# Designing a minibinder against a tick short-chain alcohol dehydrogenase

The target is a putative short-chain alcohol dehydrogenase from Ixodes scapularis, possibly just one domain: MLANNVTDGTIVNIASDLATIGSAELPSYSASKGGVVSLTKAVALEVATKGIRVNAILPGPVDTPMLTNLPEEKVASFDKSAMFKRRARPEEISETIAFMCSPKSSFMTGAAIDVTG

The starting binder has 90 residues: SPSSSIDVEAFLNPIPGSGSKLALQFSLVKRSRPSLDEAKDYEMYKELGEDLVILLQEAALIPEITEEVLEKTQKKADEILKEVMEKYSQ

Here is the predicted structure of the unmutated complex.
């Protein structure tokens, strides 16, 4: 889809704050999300003349149903890592995704946007 | 109608040479039709974004990302897209 037959498109890649801060417990995941950030910038350069924007969002920990299955201390460590000392609600991430998909962000491309709290 | 022909795709984006496919690419293709209901599209993007970010954050908790995990994750992303696109096509 990216390079072929697409005009006036936008792409939002979902990376992670681990792309920049890493995790000893998730080295492969952290590396792959770092790759997403680099890929975002490279593809944005490649397709800019086609009117296609490519951006990445880097969420911090998000409150999901599976967290209830983790030790309380592990979940608390997610909250502790944030400046706001809590996980994001899913809608706190999706509002930025929707903005990045919309024409309201028309001059944004190649960006890696932290939404970490 | 032509204004409702926005394509939305979600892909696990492979990292070449890593054997790992951990990126989920949430792609929007906007046709050259400006008459679309922007508020309805915005709501669709929000719902897609919520479901897809939850999917990815939960996948990150899996200790080892195998090809099987990637395939199951992509299937779930496809189901989310189908359900949300269906909801907003009415």
């Amino acid at each position: 889809m990216l390079a072929n037959n697409v005009t006036d498109g936008t792409i939002v890649n979902i990376a992670s704050d681990l792309a920049t801060i890493g995790s000893a417990e998730l080295p492969s995941y952290s590396a792959s999300k770092g790759g997403v950030v680099s890929l975002t910038k490279a593809v944005a350069l490649e397709v800019a003349t086609k009117g296609i924007r490519v951006n990445a969002i880097l969420p911090g920990p998000v409150d999901t149903p599976m967290l209830t299955n983790l030790p309380e201390e592990k979940v608390a460590s997610f909250d502790k890592s944030a400046m706001f000392k809590r996980r994001a609600r899913p809608e706190e991430i999706s509002e930025t995704i929707a903005f990045m998909c919309s024409p309201k962000s028309s001059f944004m491309t190649g960006a890696a946007i932290d939404v970490t709290g | 109608s032509p204004s409702s022909s926005i394509d939305v795709e979600a892909f696990l984006n492979p990292i070449p040479g890593s054997g790992s496919k951990l990126a989920l690419q949430f792609s929007l293709v906007k046709r050259s039709r400006p008459s679309l209901d922007e508020a309805k599209d915005y709501e669709m993007y929000k719902e897609l974004g919520e479901d897809l970010v939850i999917l990815l954050q939960e996948a990150a908790l899996i200790p080892e990302i195998t090809e099987e995990v990637l395939e199951k994750t992509q299937k779930k992303a496809d189901e989310i897209l189908k359900e949300v696109m269906e909801k907003y096509s009415q």

The site includes a target strand (T10 to S16), a loop and helix around G60 to L70, and a helical stretch from P90 to C101. The binder approaches it mainly with its second strand and first helix. All structures and binding effects here come from prediction, not measurement. Each design is compared with the parent sequence, meaning the best so far.

## E9I/K30A/V53M

What would you expect from applying E9I/K30A/V53M to the starting binder?

Result: Expect weaker binding. On the binder's helix, M53 reaches beyond target I93 to V62 and P90. A30 makes a backbone hydrogen bond with target T10, and I9, like E9, finds no lasting partner. However, the binder shifts and its Q25 loses a hydrogen bond to target N13. Extra reach may come at the expense of fit elsewhere.

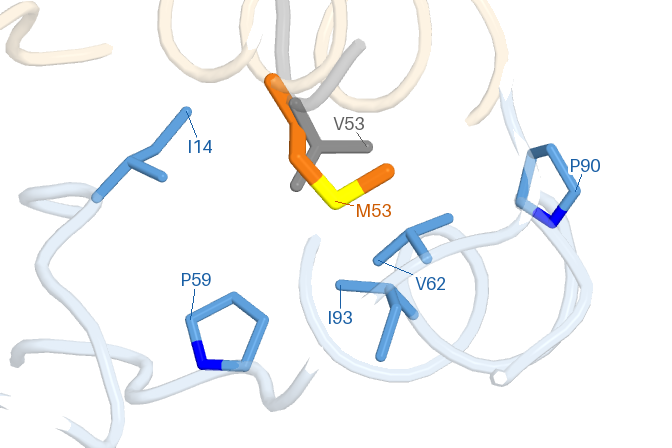
V53M near target V62, P90 and I93, with the old side chain gray, the new one orange and target residues blue. The close-ups each come from a single predicted structure, whose polar contacts are dashed; the text follows the consensus of the predictions, so the two can differ.

## I15L/L56I

Would I15L/L56I make the binder better or worse?

Result: About the same, by prediction, so the parent sequence stays. Binder position 15, on the first strand, still meets target S32, and helix position 56 still meets target I14. Both swaps preserve size and hydrophobicity, which may be why they are tolerated.

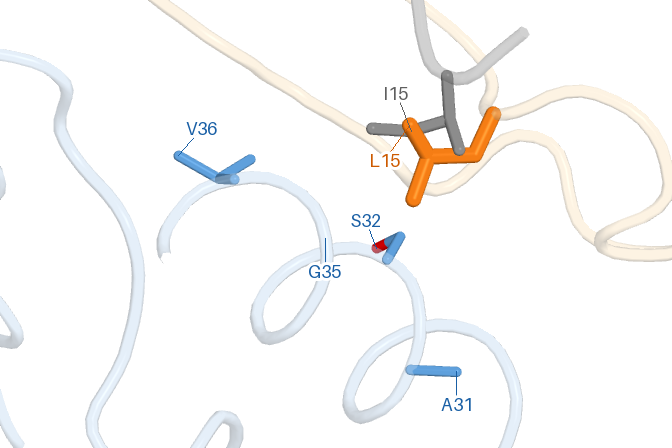
I15L beside target A31, S32 and V36.

## I15V/K46E/L61R

Does I15V/K46E/L61R favor binding or disfavor it?

Result: It strongly disfavors predicted binding. No reliable pose emerges, so we reason from the old contacts. Binder K46 forms a salt bridge with target E95, which a glutamate would probably repel. L61R puts a charge against the target's nonpolar M66 and L70, and I15V shortens the side chain facing target S32. Their effects cannot be separated.

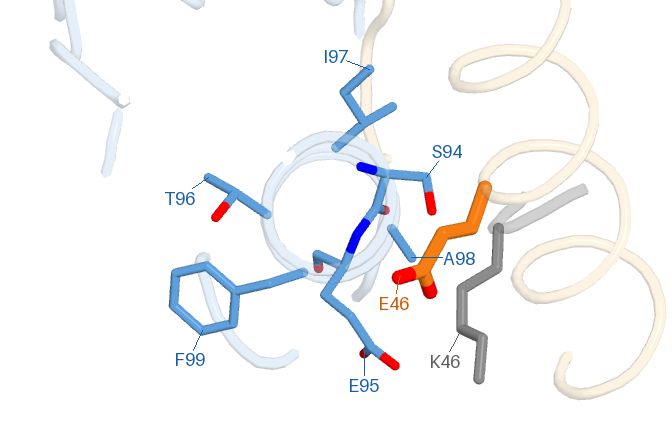
K46E near target S94, E95 and A98, with the variant laid onto the earlier design's pose.

## K46I/Q57F

True or false: K46I/Q57F would favor binding.

Result: False; binding is predicted to weaken. Binder I46 still lies against target E95 and A98 but cannot form the salt bridge. F57 spreads across target P61, V62, T64 and F78, giving up glutamine's hydrogen bonds to the G60 and V62 backbone. The added nonpolar contact apparently fails to repay the polar losses.

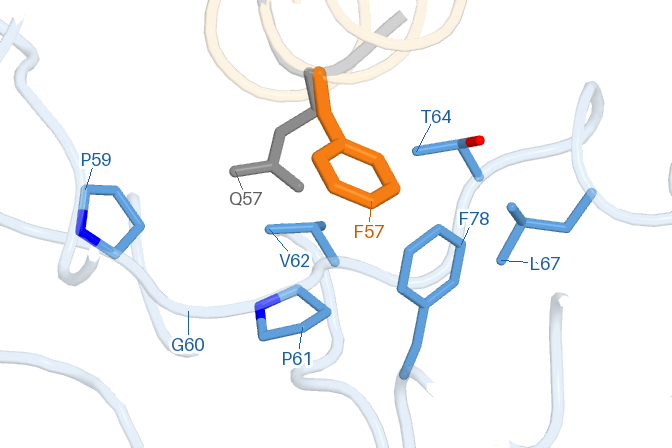
Q57F among target P61, V62, T64 and F78.

## F26M/L28R/E58F

What would you expect from F26M/L28R/E58F?

Result: Expect much weaker binding. The complex cannot be modelled with confidence. On the binder's strand, F26 only grazes target V12 and N13, while L28 rests against C101, where a charge may be unwelcome. E58F removes the helix side chain that hydrogen-bonds to target T64 and the M66 backbone. Any of these could contribute.

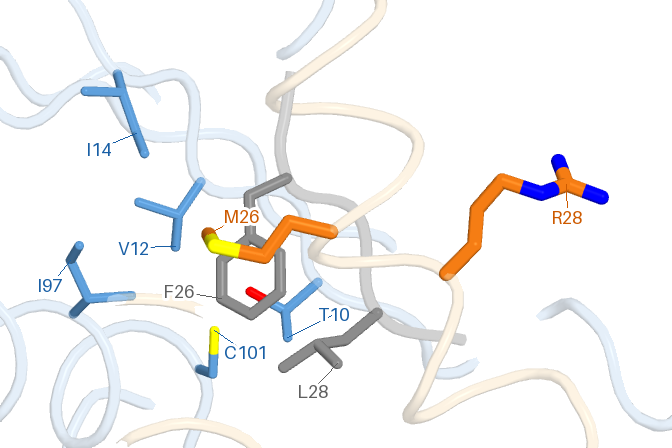
F26M and L28R near target V12, I14 and C101.

## E50W/I54S

Would E50W/I54S improve the binder or worsen it?

Result: Neither appreciably, in the prediction, and the parent sequence stays. Binder W50 keeps contact with target P90 and removes a negative charge near E91, but loses the hydrogen bond to S94. The smaller binder S54 only brushes target T64. As the pose shifts, binder F26 and L28 gain backbone bonds to target I14 and V12, while Q25, Q57 and E58 lose hydrogen bonds. Gains and losses may cancel.

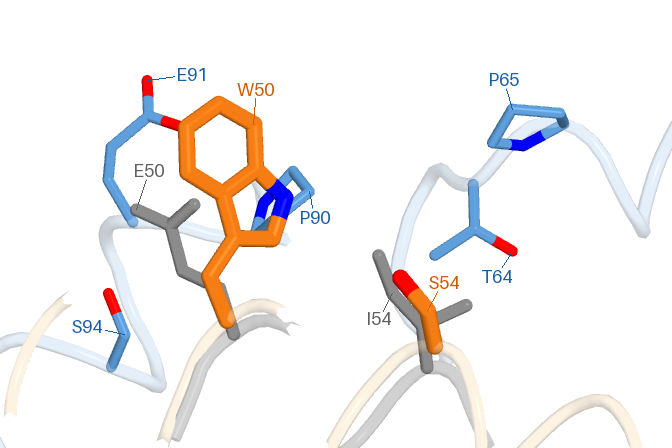
E50W and I54S near target T64, P90 and E91.

## L52M/I54L

Does L52M/I54L help binding or hinder it?

Result: It is predicted to hinder it. Binder position 52 stays marginal to target I14, and position 54 keeps T64 and P90, so those contacts explain little. Nearby, binder E50 and E58 lose hydrogen bonds to target S94 and M66, suggesting the helix sits less well.

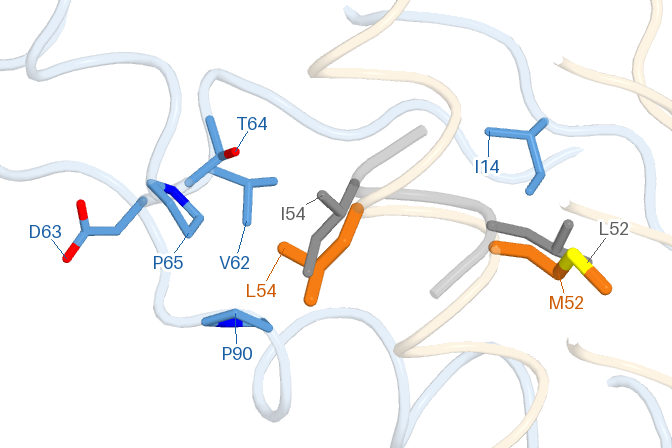
I54L and L52M near target I14, T64 and P90.

## S20L/Q57Y/E58Y

True or false: S20L/Q57Y/E58Y would strengthen binding.

Result: False; predicted binding is far weaker. Binder L20, in a loop, gains contact with target A31 and S32. Y57 keeps the hydrogen bond to target G60 but loses the one to V62, and Y58 touches M66 without glutamate's hydrogen bonds. Adjacent bulky rings may suit this polar patch poorly.

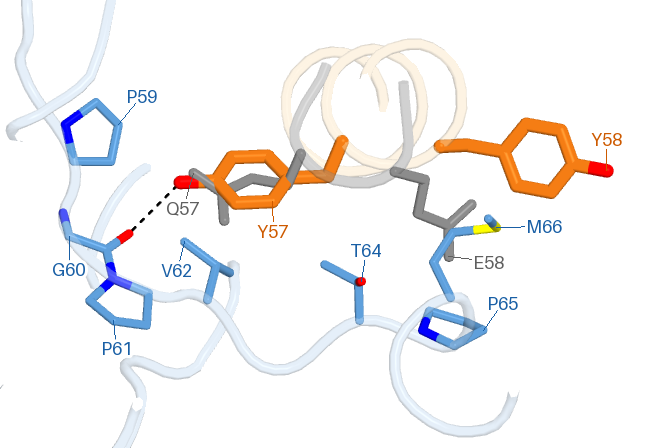
Q57Y and E58Y beside target G60, V62, T64 and M66.

## Q25F/S27T

What would you expect from Q25F/S27T?

Result: Expect stronger binding. On the binder's strand, F25 gives up glutamine's hydrogen bond to target N13 but reaches the nonpolar A15, V36 and L39. T27, where serine rested against target I11, now hydrogen-bonds to N13. Binder L24, F26 and L28 also gain backbone bonds with target S16, I14 and V12. Both mutations suit a β-strand, which may encourage this pairing. This design becomes the parent sequence.

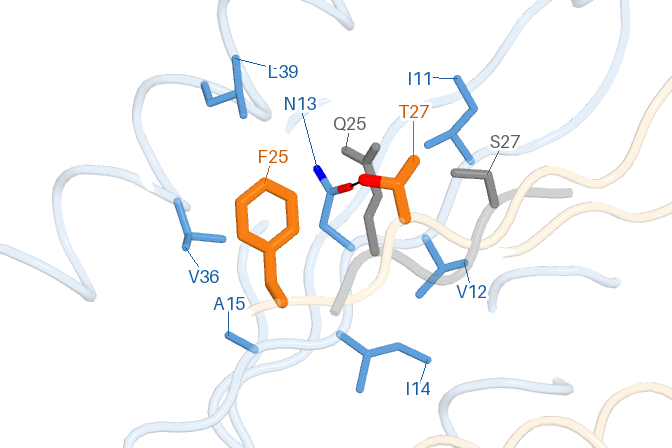
Q25F and S27T near target N13, A15, V36 and L39, with the old binder laid onto the new pose.

## F11W/E38L/L52M

Would F11W/E38L/L52M make this new parent sequence better or worse?

Result: Worse, by prediction. Binder W11, like F11, has no lasting partner, L38 loses a faint contact with target P103, and M52 eases away from target I14. The cost may be indirect, since binder F25 loses target A15 and L39, and L24 loses its backbone bond.

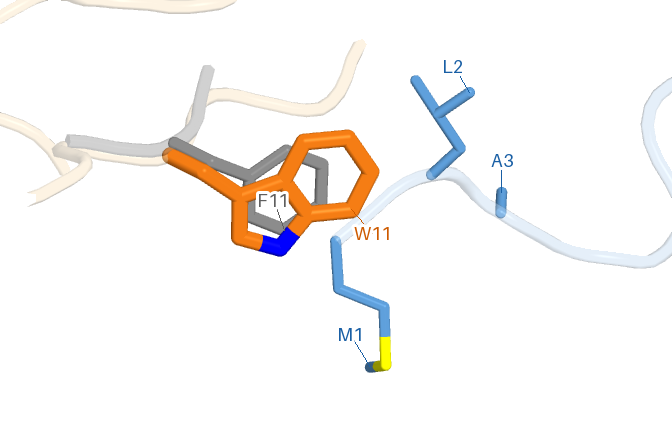
F11W with target M1, L2 and A3.

## A23L/E50R/E58D

Does A23L/E50R/E58D favor binding or disfavor it?

Result: It favors predicted binding. Binder L23 reaches from the strand to target S32 and V36, where alanine had no steady contact. R50 loses the hydrogen bond to target S94 but turns a like-charge encounter with E91 into a salt bridge. The shorter D58 trades a hydrogen bond to the target's M66 backbone for one to T64. Each is a plausible contributor, and all three join Q25F/S27T in the parent sequence.

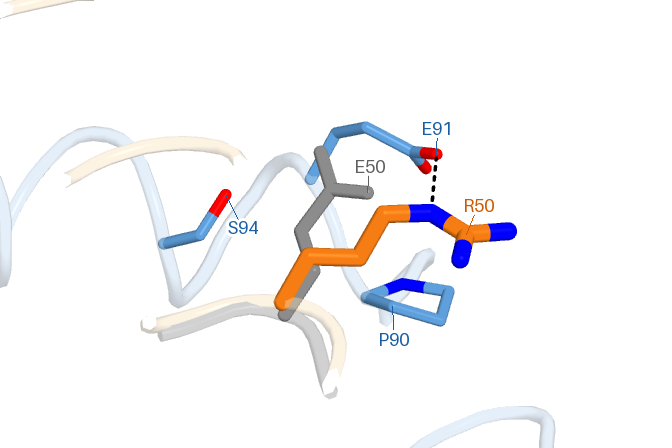
E50R beside target P90, E91 and S94.

## G49A/A60S

True or false: G49A/A60S would favor binding.

Result: False; it is predicted to disfavor it. Binder A49 presses on target S94 and I97, which glycine only skims, and S60 gains a hydrogen bond to target S16. Yet binder Y45 loses target A98 and C101, and K46 loses its backbone bond to S94. The added methyl at 49 may wedge the helices apart.

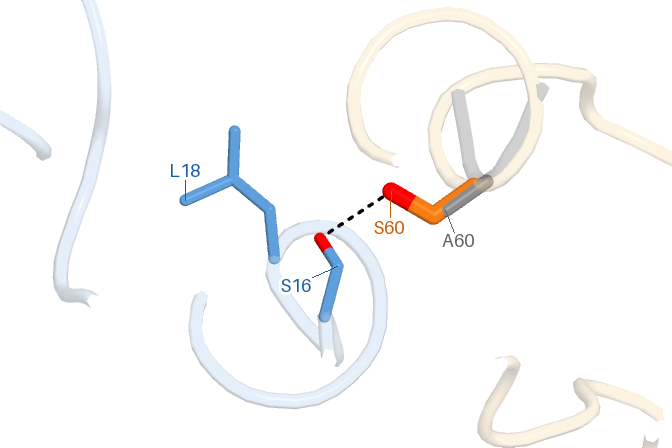
A60S beside target S16 and L18.

## K21V/L24I

What would you expect from K21V/L24I?

Result: Expect weaker binding. On the binder's strand, position 21 trades a faint contact with target A19 for one with K33. Position 24 moves from the fringe of target I14, A15 and S16 to rest on N13. The strand may sit differently, but these contacts do not clearly explain the loss.

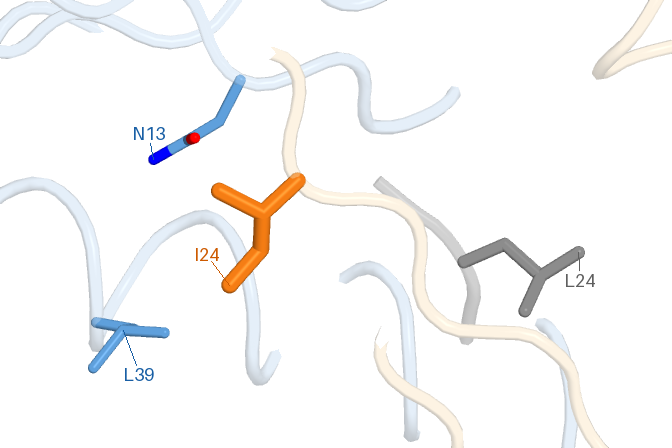
L24I near target N13 and L39, with the old binder laid onto the new pose.

## V29I/K30R/Y42N

Would V29I/K30R/Y42N leave the binder better or worse?

Result: Worse, the prediction says. Binder I29 keeps target I11. R30 adds a hydrogen bond to target T10 but comes near the target's like-charged R53. On the binder's helix, Y42 covers target A98, F99 and S102 and hydrogen-bonds to the E95 backbone, whereas N42 merely grazes A98. Losing that ring is a plausible cost, though it is not isolated.

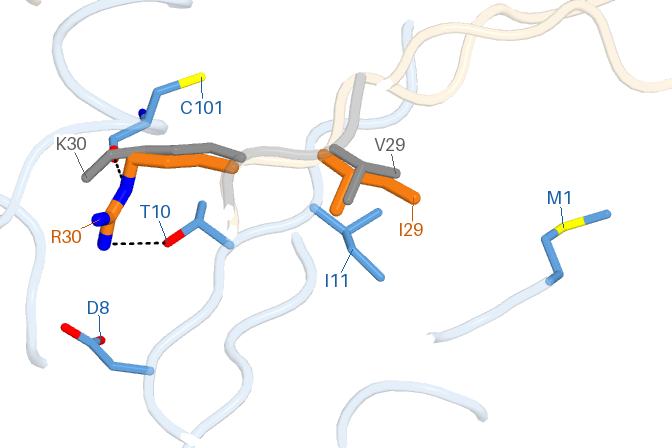
K30R and V29I near target T10, I11 and C101.

## F26M/L28N

Does F26M/L28N help binding or hinder it?

Result: It hinders binding in the model. Binder position 26 loses its backbone bond with target I14, and position 28 pairs with target T10 instead of V12. The strand appears to slip out of register, perhaps because asparagine suits both a strand and these nonpolar surroundings poorly.

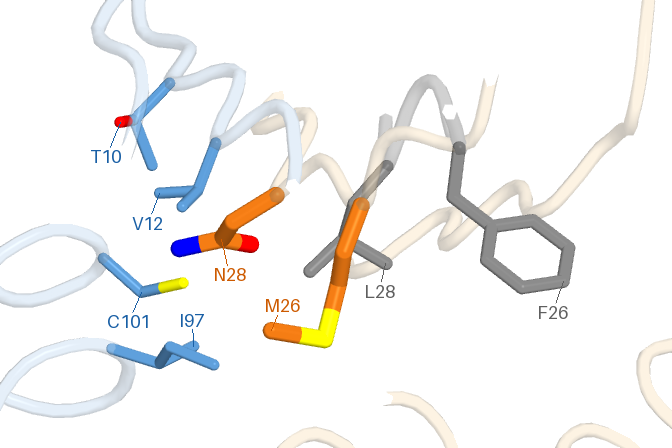
L28N and F26M near target T10, V12 and C101, with the old binder laid onto the new pose.

## L24T/Y45N

True or false: L24T/Y45N would strengthen binding.

Result: False; weaker binding is expected. Binder position 24 remains peripheral, now near target N13 and V36. N45 still meets target A98 and C101, but offers less nonpolar surface than tyrosine. The binder's neighboring Y42 and K46 lose target F99 and A98, respectively, suggesting a looser helix contact.

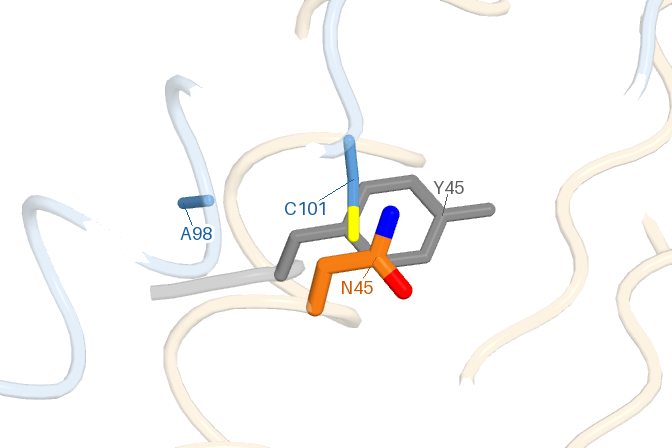
Y45N beside target A98 and C101.

## N13V/S18A/G49A

What would you expect from N13V/S18A/G49A?

Result: Expect much weaker binding. On the binder's first strand, position 13 has no steady contact either way, and A18 loses serine's light touch on target S28. Binder A49 again meets target S94 and I97, and K46 again loses its backbone bond to S94. Crowding may contribute, though it need not explain the whole drop.

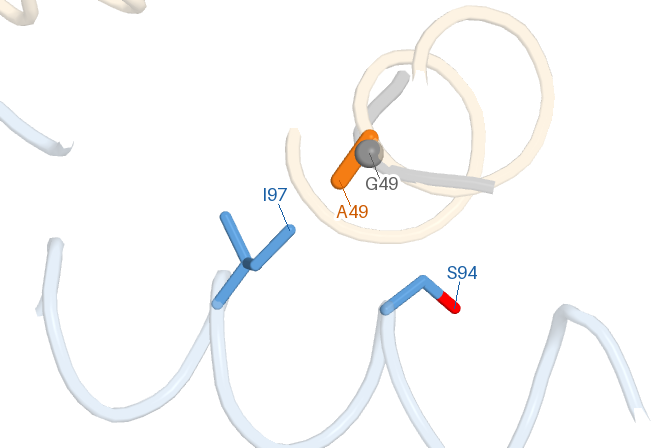
G49A beside target S94 and I97.

## F11Q/K30R/G49A

Would F11Q/K30R/G49A make the binder better or worse?

Result: Far worse, by prediction. Binder position 11 still has no steady partner, though losing phenylalanine could disturb the fold. The pose shifts, and R30 only brushes target D8, without lysine's bonds to T10 and C101. Because arginine keeps those bonds in V29I/K30R/Y42N, their loss seems to depend on context. Binder A49 once more meets target S94 and I97, and K46's backbone bond disappears.

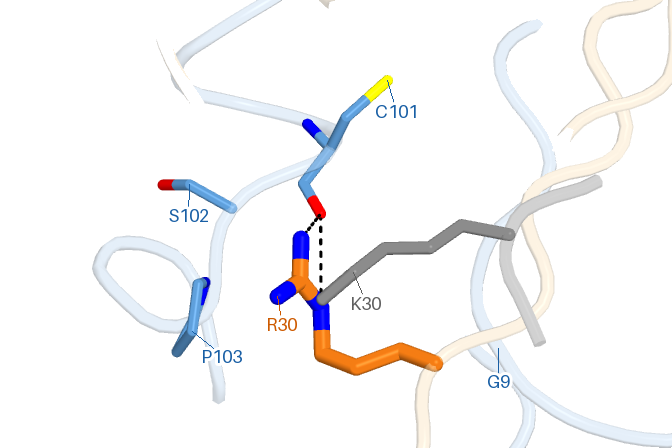
K30R near target G9, C101 and P103, with the old binder laid onto the new pose.

## Y42S/Y45K/K46I

Does Y42S/Y45K/K46I favor binding or disfavor it?

Result: It strongly disfavors predicted binding. Binder S42 retains only a glancing contact with target A98, K45 brings a charge against A98 and C101, and I46 forfeits the salt bridge to E95. Removing both rings and the charge pair probably undermines this end of the helix.

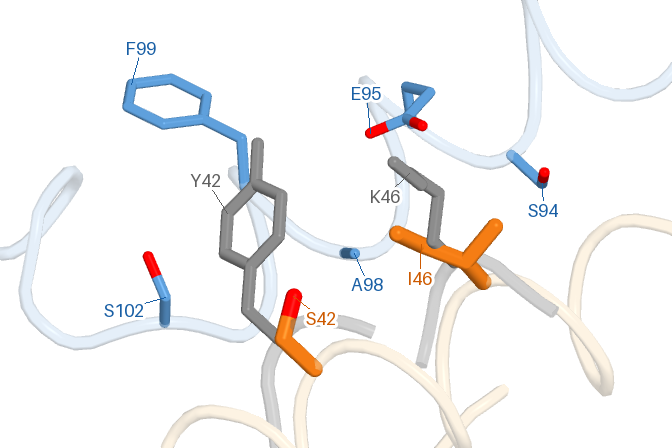
K46I and Y42S near target E95, A98, F99 and S102.

## What this target wants

The best design carries A23L/Q25F/S27T/E50R/E58D and is predicted to bind far better than the starting binder: SPSSSIDVEAFLNPIPGSGSKLLLFFTLVKRSRPSLDEAKDYEMYKELGRDLVILLQDAALIPEITEEVLEKTQKKADEILKEVMEKYSQ

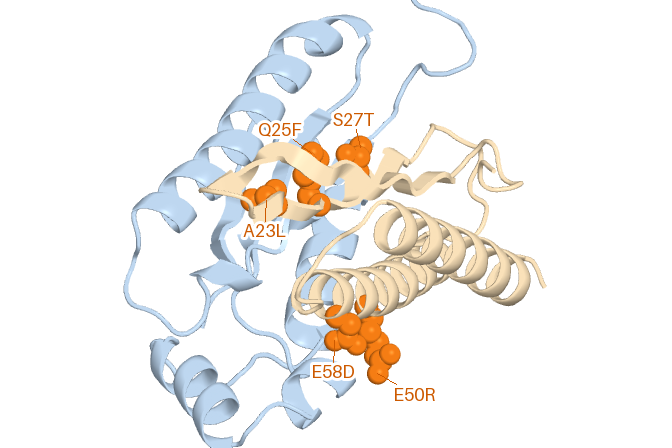
The final complex, with the target pale blue, the binder pale orange and side chains that differ from the start as orange spheres.

The predictions favor a binder strand whose backbone at F26, L28 and K30 pairs with target I14, V12 and T10. Along it, they favor hydrophobic side chains at 23 and 25, facing target V36 and L39, and a small hydrogen-bonding residue at 27 for target N13.

On the binder's helix, they favor aromatic Y42 and Y45 over target A98, and positive charges at 46 and 50 opposite target E95 and E91. Nonpolar V53, I54, L56 and L61 cover target I93, P90, I14 and M66, respectively, while polar Q57 and D58 hydrogen-bond around target V62 and T64.

Because mutations arrive in groups, these preferences are inferences. The predictions argue against enlarging binder G49, placing rings at 57 or 58, putting polar side chains at 28, or removing the tyrosines or the charge at 46. A new contact appears useful only when the strand and helix stay well seated.